Scientist: How does a small helical protein grip a site made mostly of loops, where lysines and an arginine mingle with acidic side chains and backbone amides? The target is molybdopterin-guanine dinucleotide biosynthesis protein B from Paenibacillus.

Target sequence: MSGKPCVVQVVGYKNAGKTTLLCRLVELLSARGYEVGTVKHDAHRFQMDVEGKDTWRHREAGARVVAISSEAEGRTCYLEERYTPLAEMLERMGDMDVVLVEGFKAEGYPKLAVIRHAEQLELLGRLDALLAVASWLPAAEVRAAAGTEVPVLDKDDGEGLEALILGLMRR

Starting minibinder: DLEEYLRSFTERQMRFILESYEEWARANPGASPEARAQAARSVVKIWAEDDQADAVAEMSDDEVLEFLRLIARRLQ

Colleague: Charges and hydrogen bonds there must repay the cost of shedding water. Every structure and binding change we discuss is computed, with a prediction model scoring each interface, and none is measured.

Scientist: What does Glu22Asp+Trp47Phe do to the binder?

Colleague: Glu22 has no steady contact, while Trp47, in helix 3, rests on target Lys105, Ala106 and Arg126. Predicted binding is weaker. Asp22 stays unengaged and Phe47 only grazes those residues, so the smaller ring may cover too little surface.

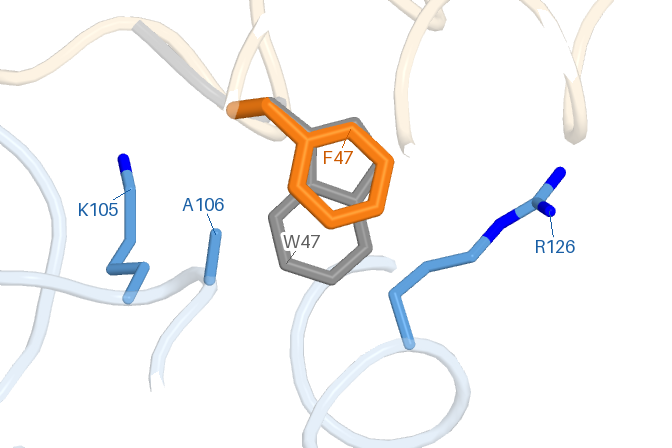
Trp47Phe beside target Lys105, Ala106 and Arg126, with the old side chain gray, the new one orange and target residues blue. Each close-up shows one of several predicted models, with close polar atoms joined by dashes; a bond that most other predictions lack is treated as absent in the text.

Scientist: And Lys45Glu+Ile46Glu, in the same helix?

Colleague: Lys45 brushes target Tyr13 and Lys105. Ile46 lies against target Glu122 and Arg126, its backbone hydrogen-bonded to Lys105. This design is predicted to bind worse. Glu46 forms a salt bridge with Arg126 but sits near Glu122, where repulsion may cancel the gain.

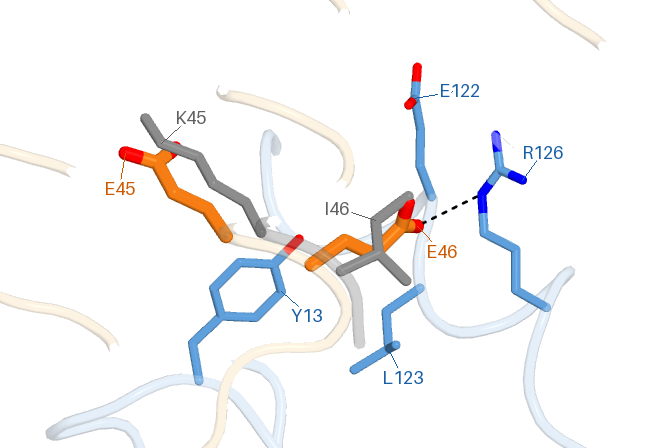
Lys45Glu+Ile46Glu near target Tyr13, Glu122 and Arg126.

Scientist: What about Asp54Glu, in helix 4?

Colleague: Asp54 forms a salt bridge with target Lys14. The score is about level, so the start remains the working design. Glu54 hardly reaches Lys14, suggesting that this bridge is dispensable.

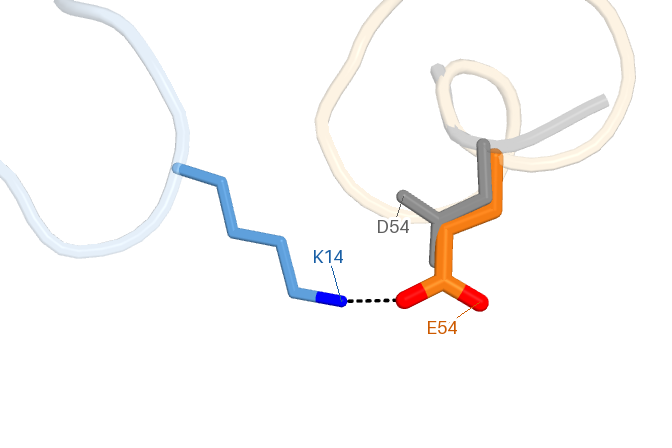
Asp54Glu beside target Lys14.

Scientist: How does Glu49Ile fare?

Colleague: Glu49, in the loop after helix 3, nestles against target His41 and Gly103 through Lys105, hydrogen-bonding to the backbone of Phe104 and Lys105. The variant is far inferior by the score, with no reliable placement. Isoleucine's side chain cannot accept those hydrogen bonds, which probably explains the loss.

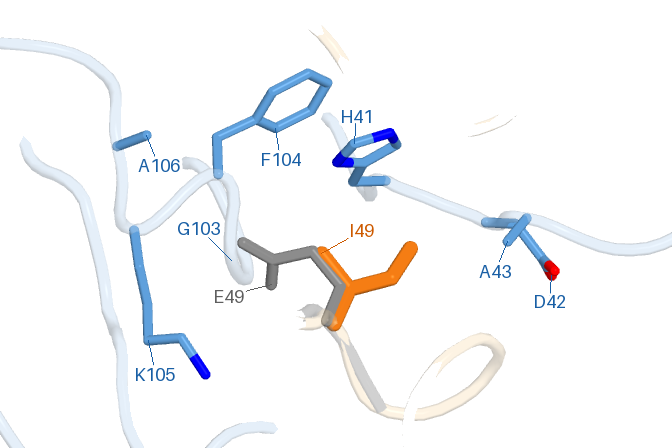
Glu49Ile near target His41, Gly103, Phe104 and Lys105.

Scientist: What happens with Phe16Leu+Asp50Gln?

Colleague: Phe16, in helix 2, leans on target Ala106. The loop residue Asp50 touches target Lys14, hydrogen-bonds to its backbone and pairs with target Lys18. The result is a poorer predicted binder. Leu16 still meets Ala106, but Gln50 loses the backbone bond and offers Lys18 only a neutral hydrogen bond, a plausible cost.

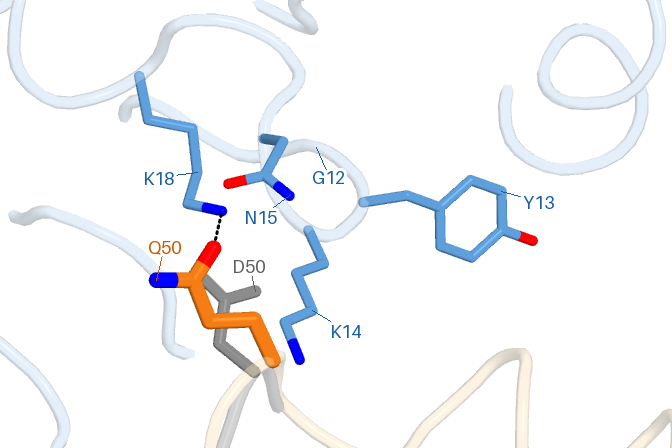
Asp50Gln near target Lys14 and Lys18.

Scientist: And Gln52Asn+Asp54Thr?

Colleague: In helix 4, Gln52 rests on target Ala43 and Asp54 pairs with target Lys14. This is expected to be a weaker binder. Both replacements merely skim the target. Since Asp54Glu gives up the bridge harmlessly, lost reach at 52 or lost charge at 54 seems likelier to matter.

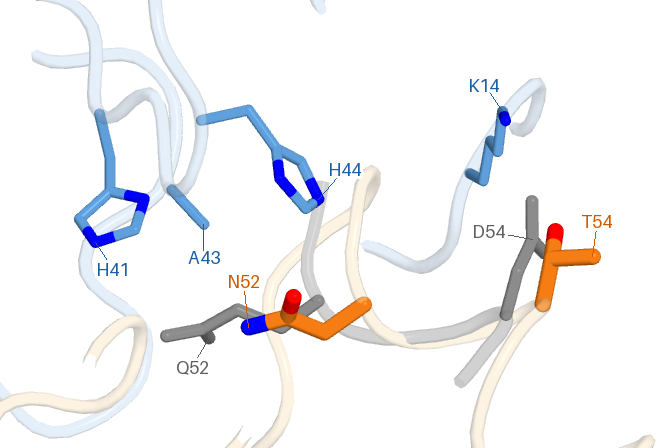
Gln52Asn+Asp54Thr near target Lys14, Ala43 and His44.

Scientist: What does Gln13Phe+Asp50Ser bring?

Colleague: Gln13, in helix 2, grazes target His41 and Ala106, while Asp50 engages target Lys14 and Lys18. Predicted binding is much weaker, and the binder's position is uncertain. Removing an acid between lysines could be responsible, as could adding a bulky ring.

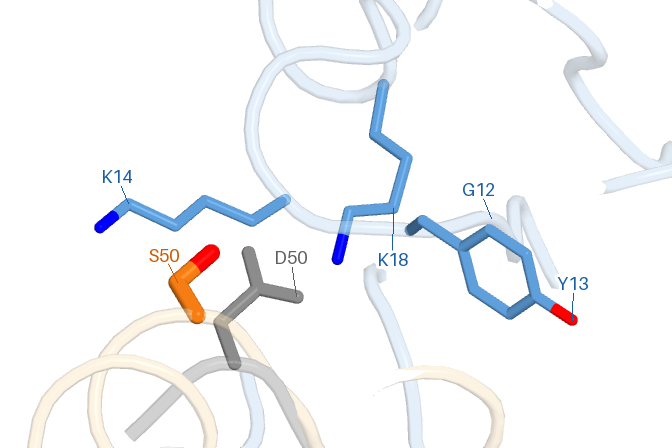
Asp50Ser near target Lys14 and Lys18.

Scientist: How about Ala48Lys?

Colleague: Ala48, in the loop, hydrogen-bonds through its backbone to target Lys105. The design is predicted to bind far worse, with no trustworthy arrangement. The contacts don't explain this, though a long, positive side chain might disturb the loop.

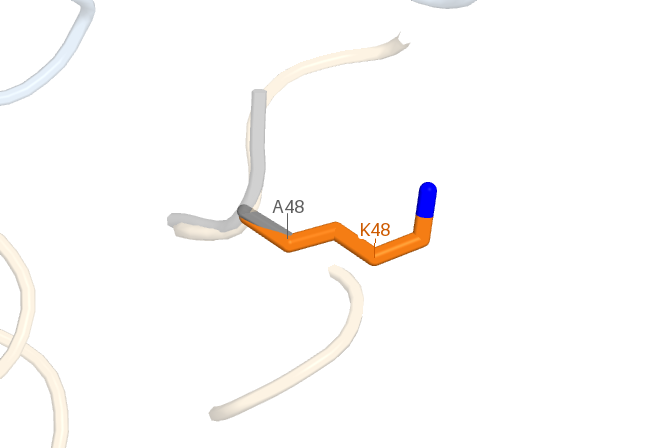
Ala48Lys, with no target residue close enough to be drawn.

Scientist: And Glu49Arg+Asp54Gln?

Colleague: Glu49 holds the backbone of target Phe104 and Lys105, and Asp54 pairs with target Lys14. This is a much poorer predicted binder, and its docking is unresolved. Arginine donates hydrogen bonds where glutamate accepts them, and the pair makes the binder more positive beside lysines. Either could hurt.

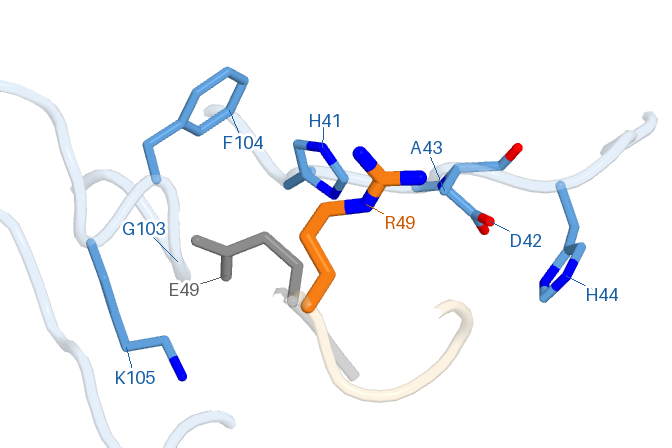
Glu49Arg laid onto the earlier design's pose, near target His41, Phe104 and Lys105.

Scientist: What comes of Trp47Met+Ala48Trp?

Colleague: Trp47 covers target Lys105, Ala106 and Arg126, and Ala48's backbone bonds to Lys105. The design is far inferior by the score and finds no convincing fit. Moving the large ring along by one residue may both uncover that patch and distort the loop.

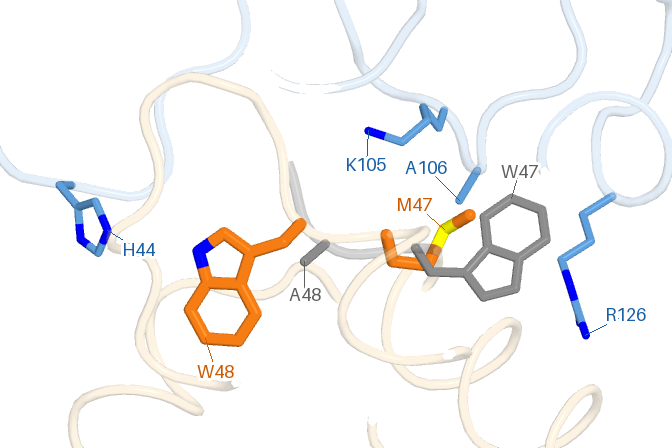
Trp47Met+Ala48Trp near target Lys105, Ala106 and Arg126.

Scientist: What about Arg12Tyr+Asp50Asn?

Colleague: Arg12, in helix 2, pairs with target Glu107 and bonds to the backbone of target Ala106. Asp50 pairs with target Lys18. Predicted binding is far weaker, with no dependable structure for the complex. Both substitutions remove a salt-bridging charge, so either may be the cause.

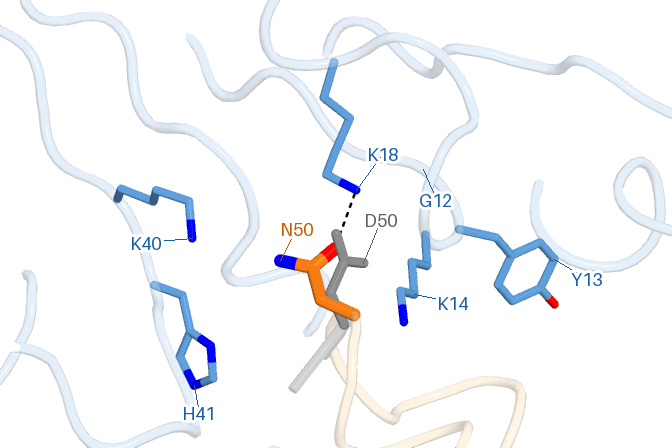
Asp50Asn near target Lys14, Lys18 and Lys40.

Scientist: And Phe16Ser alone?

Colleague: Phe16 lies on target Ala106. The variant is predicted to bind better and becomes the working design. Ser16 scarcely touches Ala106, and binder Arg12 loses its bond to that residue's backbone, so the contacts don't explain the gain. Evidently the ring is not needed.

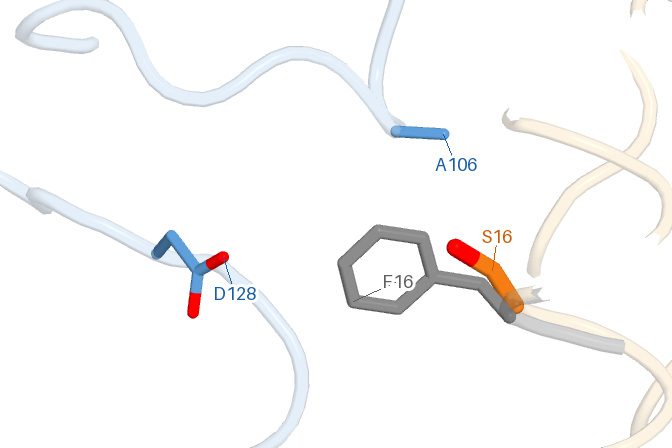
Phe16Ser near target Ala106 and Asp128.

Scientist: From there, what does Ile46Tyr+Glu49Gln do?

Colleague: Ile46 touches target Glu122 and Arg126, and Glu49 bonds to the backbone of target Phe104 and Lys105. This is expected to be a much weaker binder. Tyr46 gains hydrogen bonds to the backbone of target Leu123 and Arg126, but Gln49 keeps only its contact with target His41. That suggests a neutral amide cannot replace the carboxylate, although the tyrosine may contribute.

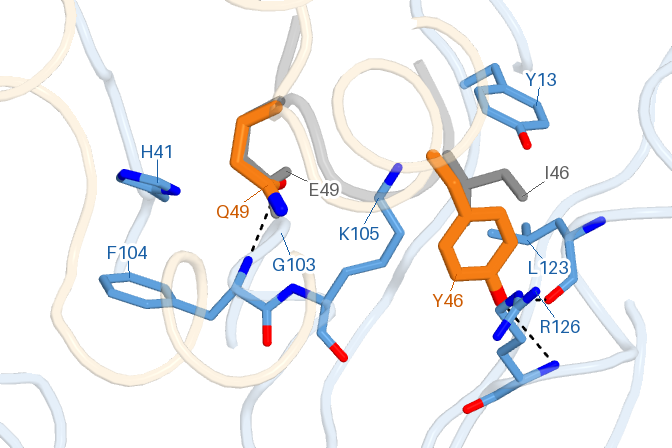
Ile46Tyr+Glu49Gln near target His41, Phe104, Lys105, Leu123 and Arg126.

Scientist: How does Gln13Lys+Lys45Arg compare?

Colleague: Both original residues make only glancing contact, Gln13 with target His41 and Ala106, Lys45 with target Tyr13 and Lys105. The pair is predicted to bind much worse. Arg45 meets Tyr13 and pairs with target Glu122, while binder Glu49 slips off target Phe104 and binder Asp50 trades target Lys14 for Lys40. Better designs could show such shifts too, so the cause is unclear, though Lys13's added positive charge may be unwelcome.

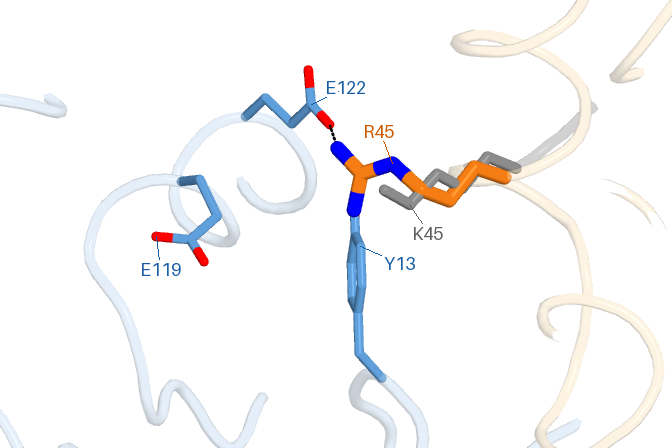
Lys45Arg near target Tyr13, Glu119 and Glu122.

Scientist: And Ser20Asp+Glu49Asp?

Colleague: Ser20, in helix 2, hydrogen-bonds to target Arg126, and Glu49 fits against target His41 and Gly103 through Lys105. The design is inferior by the score. Asp20 forms a salt bridge with Arg126. Asp49 keeps the backbone bonds and adds one to His41, but no longer presses against Phe104 or Lys105, so it may be too short.

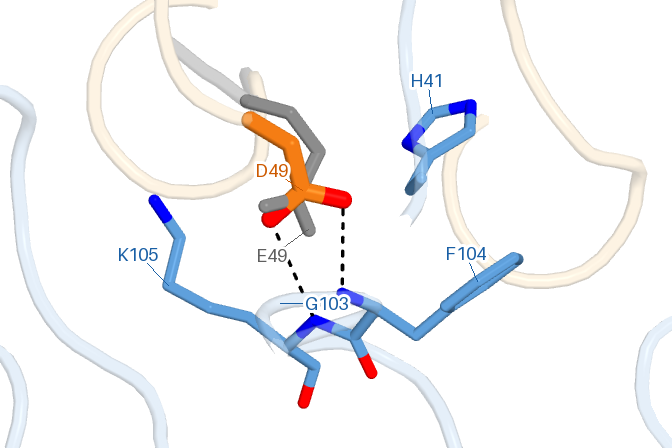
Glu49Asp near target His41, Gly103, Phe104 and Lys105.

Scientist: What happens with Thr10Glu+Ala53Glu?

Colleague: Thr10, in the loop before helix 2, brushes target His41 and Tyr83. Ala53, in helix 4, has no steady partner. Predicted binding is stronger, making this the working design. Glu10 rests on target Tyr83 and Phe104, despite nearby target Glu107. Glu53 lies against target Tyr13 and Lys14 and bonds to Lys14's backbone. Binder Asp50 shifts from Lys14 to target Lys40, and binder Asp51 pairs with Lys14. Added reach and negative charge probably help, though neither substitution can take sole credit.

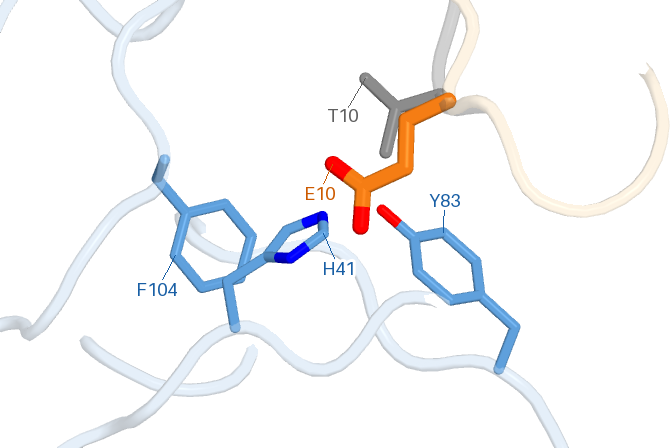
Thr10Glu near target His41, Tyr83 and Phe104.

Scientist: And Val43Glu+Ala55Val?

Colleague: Val43, in helix 3, grazes target Arg126, while Ala55, in helix 4, has no lasting contact. This is a better predicted binder, and both substitutions are kept. Glu43 forms a salt bridge with Arg126, as binder Glu23 loses its own and binder Ile46 leaves target Glu122. The new pairing may be better placed, or Val55, still unengaged, may act indirectly.

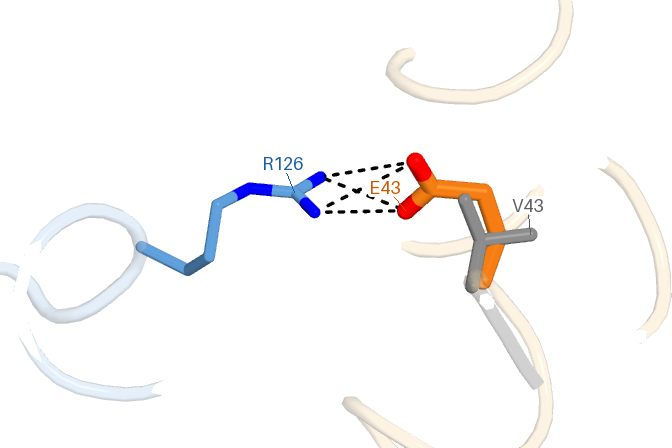
Val43Glu beside target Arg126.

Scientist: Which design is best overall?

Colleague: That one, carrying Thr10Glu+Phe16Ser+Val43Glu+Ala53Glu+Ala55Val. It is far superior to the start by the score, and its interface is confidently predicted.

Final sequence: DLEEYLRSFEERQMRSILESYEEWARANPGASPEARAQAARSEVKIWAEDDQEDVVAEMSDDEVLEFLRLIARRLQ

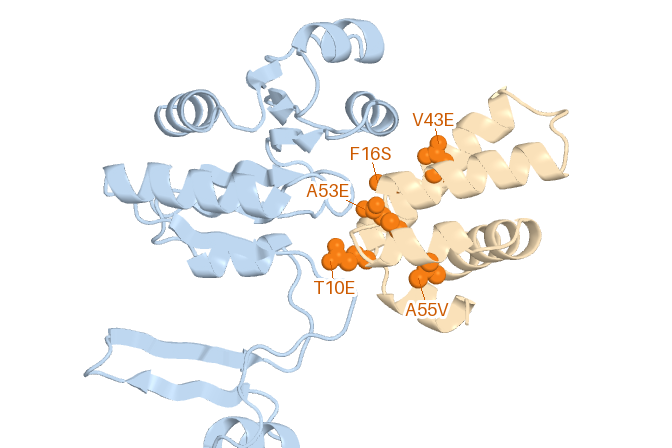
The final complex, with the target pale blue, the binder pale orange and side chains that differ from the start as orange spheres.

Scientist: So what does this target want from a binder?

Colleague: The predictions favor an acidic loop and helix facing its lysines. At the center are binder Glu49, reaching the backbone of target Phe104 and Lys105, and binder Asp50, paired with target Lys18 and Lys40. Beside them, the binder does best with a broad tryptophan at 47 and a small alanine at 48.

Around that core, the predictions favor serine at 16 and, with less certain individual credit, glutamates at 10, 43 and 53. Binder Arg12 pairs with target Glu107, Ile46 and Gln52 supply packing, and position 54 accepts either acid.

They argue against neutralizing 49 or 50, shortening 49, enlarging 48, or placing an acid at 46 near target Glu122, although much of that evidence comes from paired substitutions. A new salt bridge alone does not guarantee stronger predicted binding.